The target is the anaerobic nitric oxide reductase flavorubredoxin from Clostridiaceae, and the sequence used here may represent just one domain of it.

Target sequence: MDPAGYEVVPEAPSPIPSESATPMNTEMPTYVCTVCGYVYDPVAGDPDNGVDPGTPWEEVPSDWTCPLCGVGKDQFEQN

The binder is a nanobody of 113 residues. Numbering runs sequentially along each chain and does not follow an antibody scheme.

Starting nanobody: QVQLQESGGGLVQAGGSLRLSCAASGNTSSIKNMGWYRQAPGKEREFVAAIDKRGIIGYADSVKGRFTISRDNAKNTVYLQMNSLKPEDTAVYYCASDARDYWGQGTQVTVSS

Structure prediction before any mutation:
């Protein structure tokens, strides 16, 4: 609170008004299913389907399918 | 070993709402996800929404913001709340589990203009 006056507008304009674009992390990028929006996050993997945590997209088996909607890797795009 | 039963379909006017239910029975502890697909006459079956056992949810772009999937683990049931319905949402809606491995018989949703 600023007791100096009610005119203090939080200059939130954009406290980093460029949206805080989360920088794209190219070391282990996420991939998104274009059909259902499921996000493959390499940190989490997909262990129920045999993809361990820490598996980069390139190491995910070519026959792996989206755990939500069942489409193949060819329907995914890098986020 | 998994059986899926849809309910809640029917006729509704455009702009209206409908809630579908899908109850699972049989070996339900093995289910990794449950979801909804739909098929309009003359079209291929398309994904609508799904939720997995961790609560991660996906939607087709055409239904985002209008449809909400939810789950009641105690009942082994998922729900699809469909709001702001449009005539193009008219289809047979199918429940599926484990993406496309097990299917219900379908429930008709008809949205009149």
């Amino acid at each position: 609170m600023d007791p100096a006056g009610y005119e203090v507008v939080p200059e939130a304009p954009s406290p980093i008004p460029s949206e805080s674009a989360t920088p794209m992390n190219t070391e282990m990028p996420t991939y998104v299913c274009t059909v259902c929006g499921y996000v493959y996050d390499p940190v989490a993997g997909d262990p129920d389907n045999g993809v361990d945590p820490g598996t980069p997209w390139e190491e995910v088996p070519s026959d792996w399918t989206c755990p939500l909607c069942g489409v193949g890797k060819d329907q995914f795009e890098q986020n | 070993q998994v059986q899926l039963q849809e309910s809640g379909g029917g006729l509704v006017q455009a702009g209206g709402s409908l809630r579908l239910s899908c109850a699972a029975s049989g070996n339900t502890s093995s289910i990794k996800n449950m979801g909804w697909y739909r098929q309009a006459p003359g079209k291929e079956r398309e994904f609508v929404a799904a939720i997995d056992k961790r609560g991660i949810i996906g939607y087709a772009d055409s239904v985002k913001g209008r449809f909400t999937i939810s789950r009641d683990n105690a009942k082994n049931t998922v729900y699809l709340q469909m709001n702001s319905l449009k005539p193009e949402d008219t289809a047979v809606y199918y429940c599926a589990s484990d993406a496309r491995d097990y299917w219900g018989q379908g429930t008709q949703v008809t949205v009149s203009s």

The site is nearly all loop. It takes in the target's Val35 and Cys36, Asp48 and Asn49, and the stretch from Cys66 to Val71, with Tyr38 contributed by a strand. All the structures and binding effects described here come from computation, not experiment.

In the starting complex, the nanobody's Lys32 and Lys53 face the target's Asp48, while Asn33, Tyr37, Tyr59 and Arg100 hydrogen-bond to target backbone. The binder's Phe47 lies against Val35, Cys36 and Cys69, its Ala50 and Asp52 against Leu68, and its Ala99 against Cys69. Each mutant is built on the reference, meaning the best design so far, and compared with it. Changes always refer to the nanobody.

Asp52Tyr, in CDR2, is predicted to diminish binding sharply. The original aspartate rests against the target's Leu68, and an aromatic ring might seem a better partner for a leucine, but the mutant cannot be placed on the target with confidence. My inference is that the space beside Leu68 accommodates a short side chain and little more.

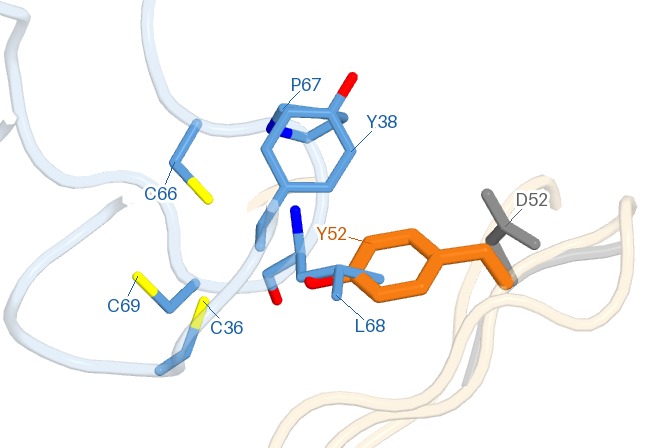
Asp52Tyr laid onto the reference pose near the target's Leu68, Pro67 and Cys69, with the old side chain in gray, the new one in orange and target residues in blue. Throughout, dashed lines are the polar contacts of just the one model drawn; the text goes by what most predictions agree on, which may be fewer bonds.

The pair Tyr59Trp/Arg100Glu is expected to diminish binding. In the reference, Tyr59 of CDR2 makes a main-chain hydrogen bond with the backbone of the target's Cys36, and Arg100 of CDR3 bonds to the backbone of Cys69. The mutant has no reliable pose in which to follow either contact. Reversing a charge near an acidic target could be costly, as could the larger ring, and the two cannot be separated here.

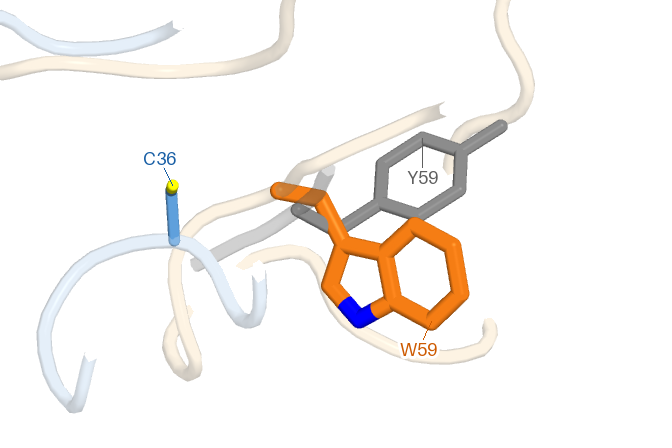
The Tyr59Trp change beside the target's Cys36.

With Lys32Asp, in CDR1, the prediction is for diminished binding. The lysine hydrogen-bonds to the target's Asn49 and to the backbone of Asp48, whereas with aspartate the binding mode becomes uncertain. A short acidic side chain has neither the reach nor the donor group of lysine, and it would bring negative charge toward Asp48, which plausibly accounts for the loss.

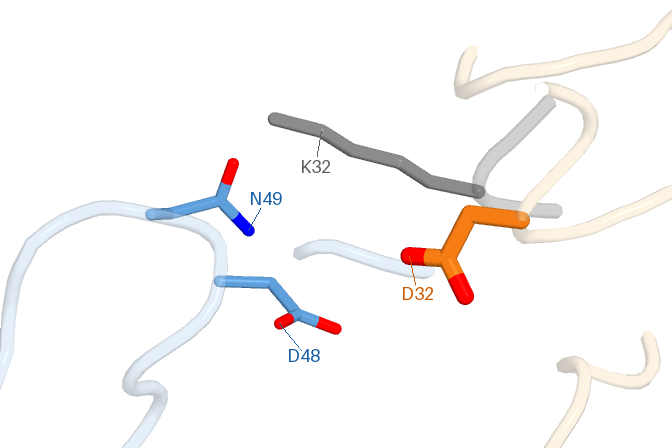
Lys32Asp with the target's Asp48 and Asn49.

Asn33Phe/Ile51Met is predicted to diminish binding severely. Asn33, in CDR1, hydrogen-bonds to the backbone of the target's Pro67, while Ile51, in CDR2, only grazes Leu68. No trustworthy complex emerges for the mutant. I suspect the phenylalanine, which is bulky and has no side-chain donor, although the methionine may share the blame.

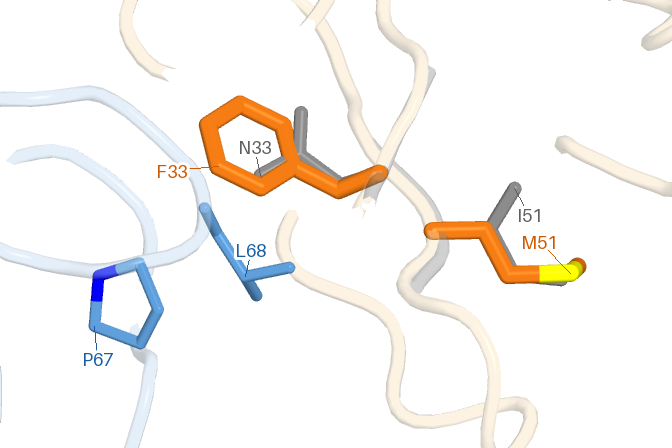
Asn33Phe/Ile51Met overlaid on the reference pose, with the target's Pro67 and Leu68.

Lys53Arg/Arg54His, at neighboring CDR2 positions, is predicted to boost binding. Arginine at 53 keeps the salt bridge that lysine made with the target's Asp48. At 54, the old arginine had no consistent partner on the target, but the histidine hydrogen-bonds to that same aspartate. The new bond is an attractive explanation, though a guanidinium group also pairs well with a carboxylate, and neither change is tested alone. Both are carried forward, and this mutant becomes the reference.

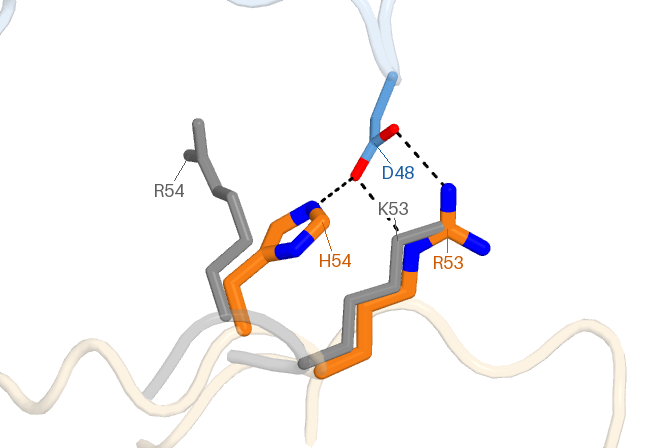
Lys53Arg/Arg54His next to the target's Asp48.

Computed binding diminishes with Arg53Met/Tyr59Lys. Methionine still lies against the target's Asp48, but as a neutral residue it cannot form the salt bridge. Lysine at 59 preserves the main-chain bond to Cys36, which needs no particular side chain. The lost charge pair is the visible cost, and removing the tyrosine ring may add to it.

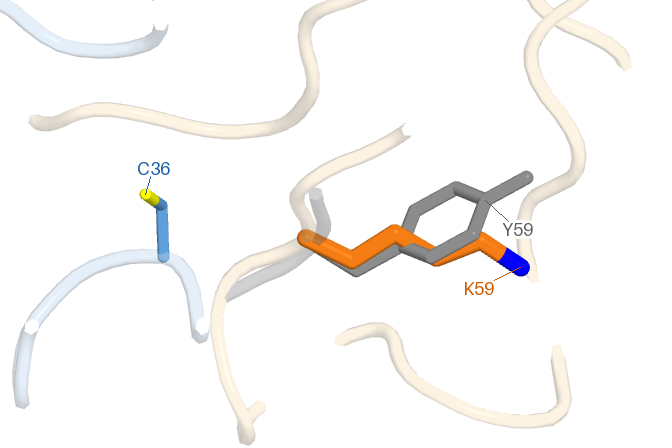
The Tyr59Lys change with the target's Cys36.

Ile57Thr, also in CDR2, is predicted to diminish binding. Isoleucine and threonine both just brush the target's Leu68, so the contacts do not explain the difference. Threonine keeps the branched shape but is smaller and more polar, which might matter to the CDR2 loop itself.

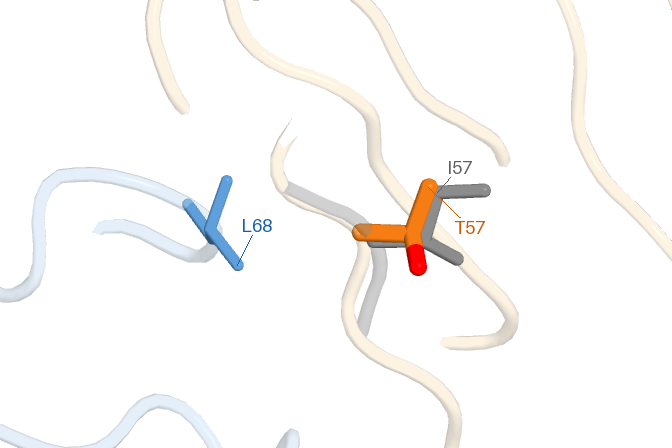
Ile57Thr near the target's Leu68.

The single change Arg100Phe should diminish binding, according to the prediction. The arginine's hydrogen bond to the backbone of the target's Cys69 disappears, and the phenylalanine finds no lasting contact in exchange. The binder's neighboring Ala99 also loses its packing against Cys69. It seems that Arg100 helps hold this part of CDR3 on the target, a job that a hydrophobic ring does not take over.

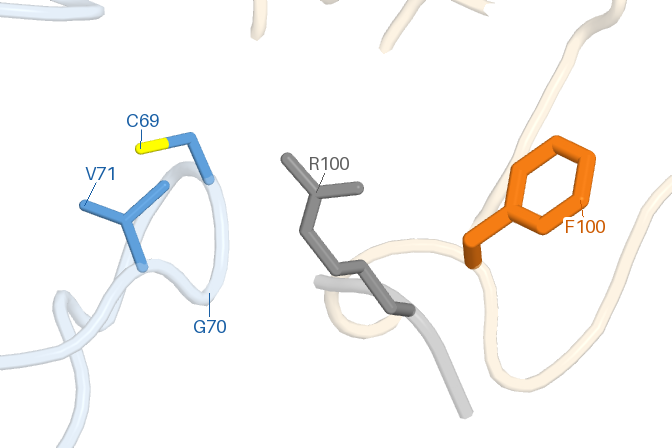
Arg100Phe alongside the target's Cys69, Gly70 and Val71.

Gly58Glu is predicted to diminish binding by a large margin. This CDR2 glycine makes only glancing contact with the target's Cys36 and Leu68, yet with glutamate in its place the nanobody has no convincing docked position. A light contact does not mean spare room. The absence of a side chain may be what lets the chains approach so closely that the adjacent Tyr59 can bond to the target's backbone.

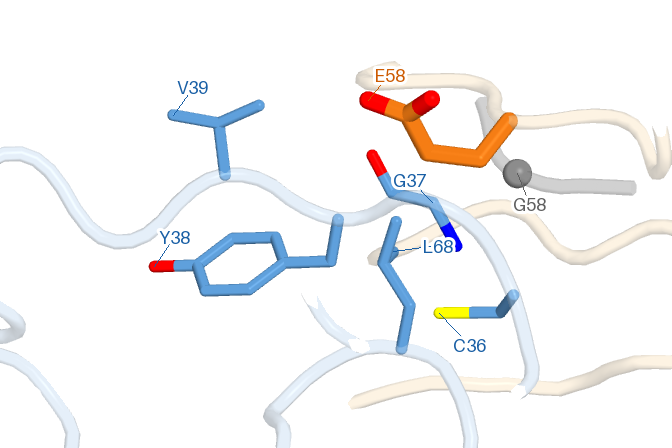
Gly58Glu with the target's Cys36, Tyr38 and Leu68.

For His54Tyr/Ile57Leu, the model gives diminished binding. Tyrosine keeps a hydrogen bond to the target's Asp48 and adds some packing against it, and leucine touches Leu68 as lightly as isoleucine did. Nothing in these contacts accounts for the decline, and either change could be responsible. An extra contact is evidently no guarantee of a better design.

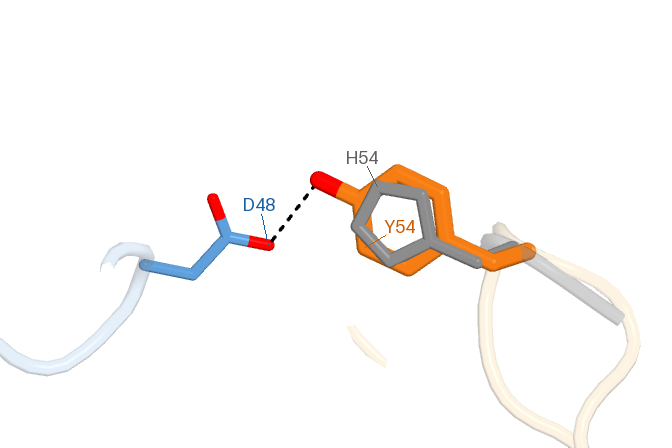
The His54Tyr change beside the target's Asp48.

Tyr59Gln is predicted to diminish binding. The main-chain hydrogen bond to the target's Cys36 survives, so that bond cannot be all that matters at this position. Because this change stands alone, it points to the tyrosine side chain, perhaps as a support for the local structure, although the contacts do not reveal its role.

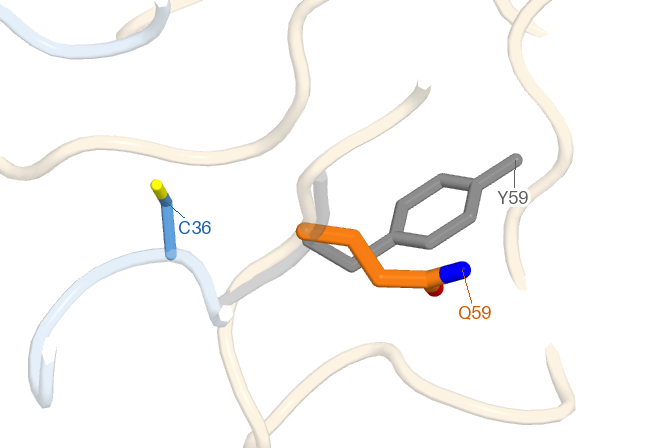
Tyr59Gln with the target's Cys36.

Diminished binding is the prediction for Asn33Thr/Arg53Asp. Threonine retains the hydrogen bond to the backbone of the target's Pro67 and adds packing against Leu68. At 53, however, the salt bridge gives way to an aspartate sitting close to the like-charged Asp48. The binder's Lys32 also loses its hydrogen bonds to Asp48 and Asn49, and now simply leans on Asp48. Repulsion is the likeliest cause, and it could mask whatever the threonine contributes.

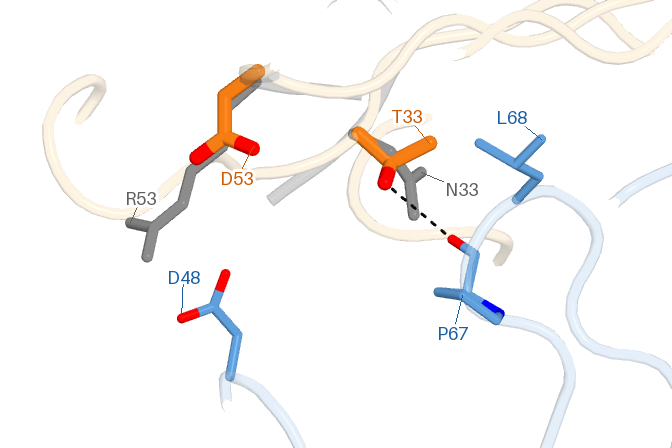
Asn33Thr/Arg53Asp with the target's Asp48, Pro67 and Leu68.

Arg53Leu/Tyr59Asp is predicted to diminish binding greatly. Leucine gives up the salt bridge with the target's Asp48 and makes no stable contact of its own, while aspartate at 59 keeps the main-chain bond to Cys36. The drop is larger than with methionine and lysine at these positions. That could reflect the complete disengagement of residue 53, the added negative charge at 59, or both.

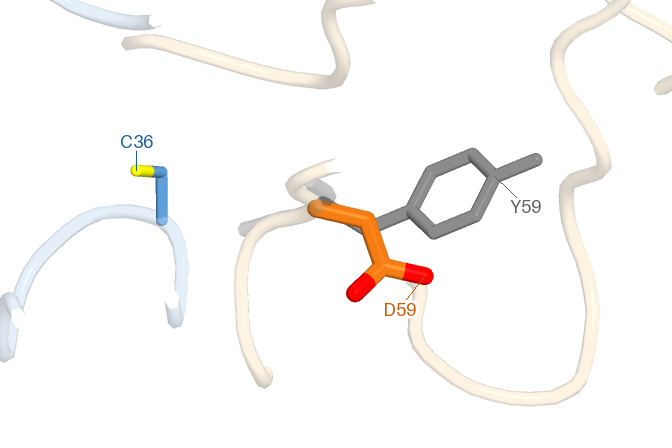
The Tyr59Asp change next to the target's Cys36.

Asn33Ser is predicted to boost binding. Serine maintains the hydrogen bond to the backbone of the target's Pro67, and the binder's Lys32 now packs against Asp48 while keeping its own hydrogen bonds. Presumably the smaller residue lets CDR1 settle closer to the target. Here the credit belongs to a single change, and Ser33 joins Arg53 and His54 in the new reference.

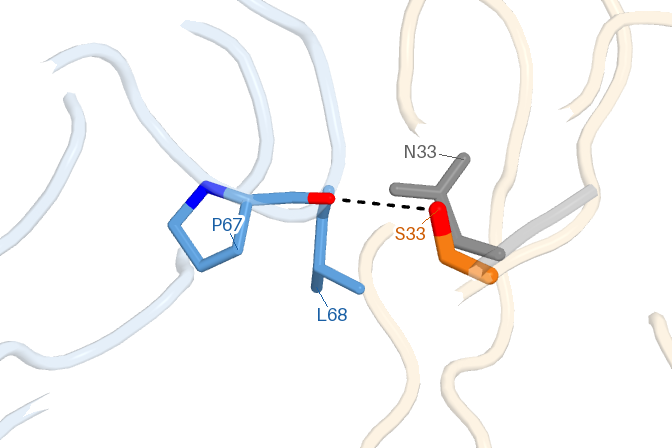
Asn33Ser with the target's Pro67 and Leu68.

Predicted binding diminishes steeply with Ser33Tyr/Gly58Leu. The serine had bonded to the backbone of the target's Pro67, and the glycine had skimmed Cys36 and Leu68, but the mutant's placement is too uncertain to assign new contacts. Both changes put bulk where the reference has very little. Crowding would fit the earlier mutants containing Phe33 or Glu58, though this pair cannot show which position matters more.

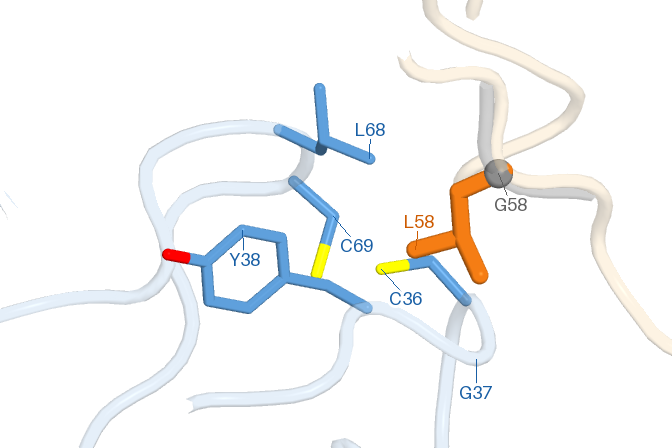
Ser33Tyr/Gly58Leu superposed on the reference pose, near the target's Cys36, Tyr38 and Leu68.

Ile57Thr, now in the Ser33 background, is again expected to diminish binding. As before, both side chains make only marginal contact with the target's Leu68, leaving the cause unexplained. Seeing the same outcome in both backgrounds does strengthen the case for isoleucine.

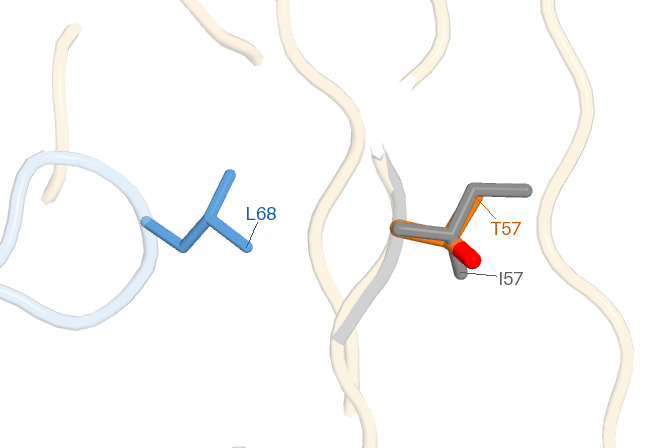
Ile57Thr in the Ser33 background, beside the target's Leu68.

Ala99Asp, in CDR3, is predicted to diminish binding markedly. Alanine packs against the target's Cys69, and aspartate trades that contact for a hydrogen bond to Thr65. The exchange probably fails because a carboxylate is costly to strip of water and suits the surface of Cys69 less well than a methyl group does.

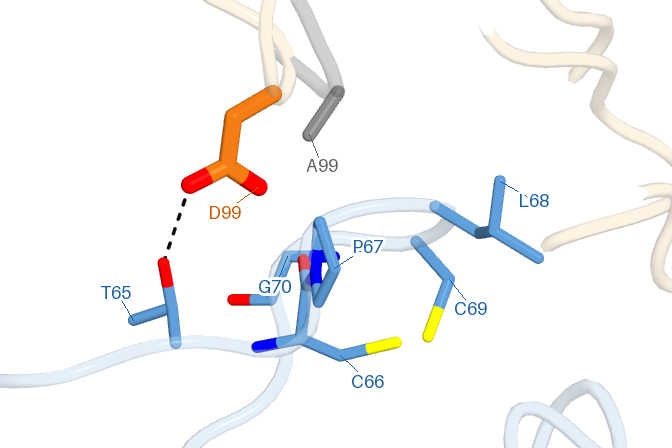
Ala99Asp with the target's Thr65, Cys69 and the loop around them.

The best design overall carries Asn33Ser/Lys53Arg/Arg54His. It is predicted to bind far better than the starting nanobody, with moderate confidence in the modelled interface. In that model the binder's Arg100 also packs against the target's Gly70.

Final nanobody: QVQLQESGGGLVQAGGSLRLSCAASGNTSSIKSMGWYRQAPGKEREFVAAIDRHGIIGYADSVKGRFTISRDNAKNTVYLQMNSLKPEDTAVYYCASDARDYWGQGTQVTVSS

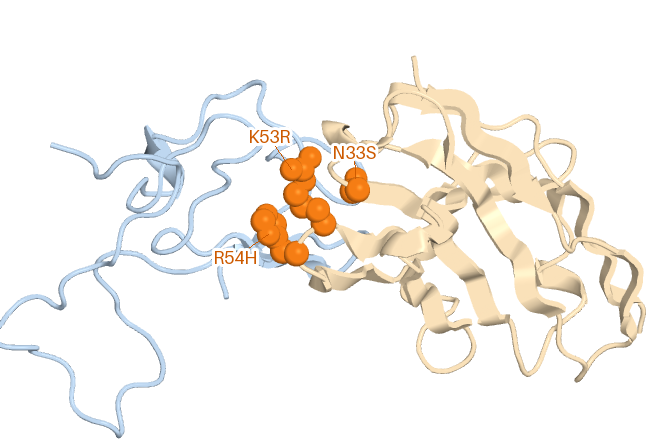
The whole final complex, with the target in pale blue, the nanobody in pale orange and the side chains that differ from the start as orange spheres.

For this target, the predictions favor positive charge and hydrogen-bonding groups around its Asp48 and Asn49, supplied by the binder's Lys32, Arg53 and His54. Along the target's Pro67 to Gly70 loop, they favor a close fit with bonds to the backbone: a small polar serine at binder position 33, the short Asp52 against Leu68, and Ala99 with Arg100 at Cys69. Near the target's Cys36 and Leu68, the preference is for keeping Ile57, Gly58 and Tyr59, even though their contacts only partly explain it. The binder's Tyr37, Phe47 and Ala50 also carry the interface, but they are never varied, so their preferences remain unknown.

The predictions argue against introducing acidic residues, especially opposite the target's Asp48 or at binder positions 58 and 99. They also disfavor large side chains at 33, 52 and 58, and hydrophobic replacements for the arginines at 53 and 100, although several of these lessons rest on paired changes. What they favor is compact side chains where the two proteins come closest, with longer basic ones reaching out to the target's carboxylate and exposed backbone.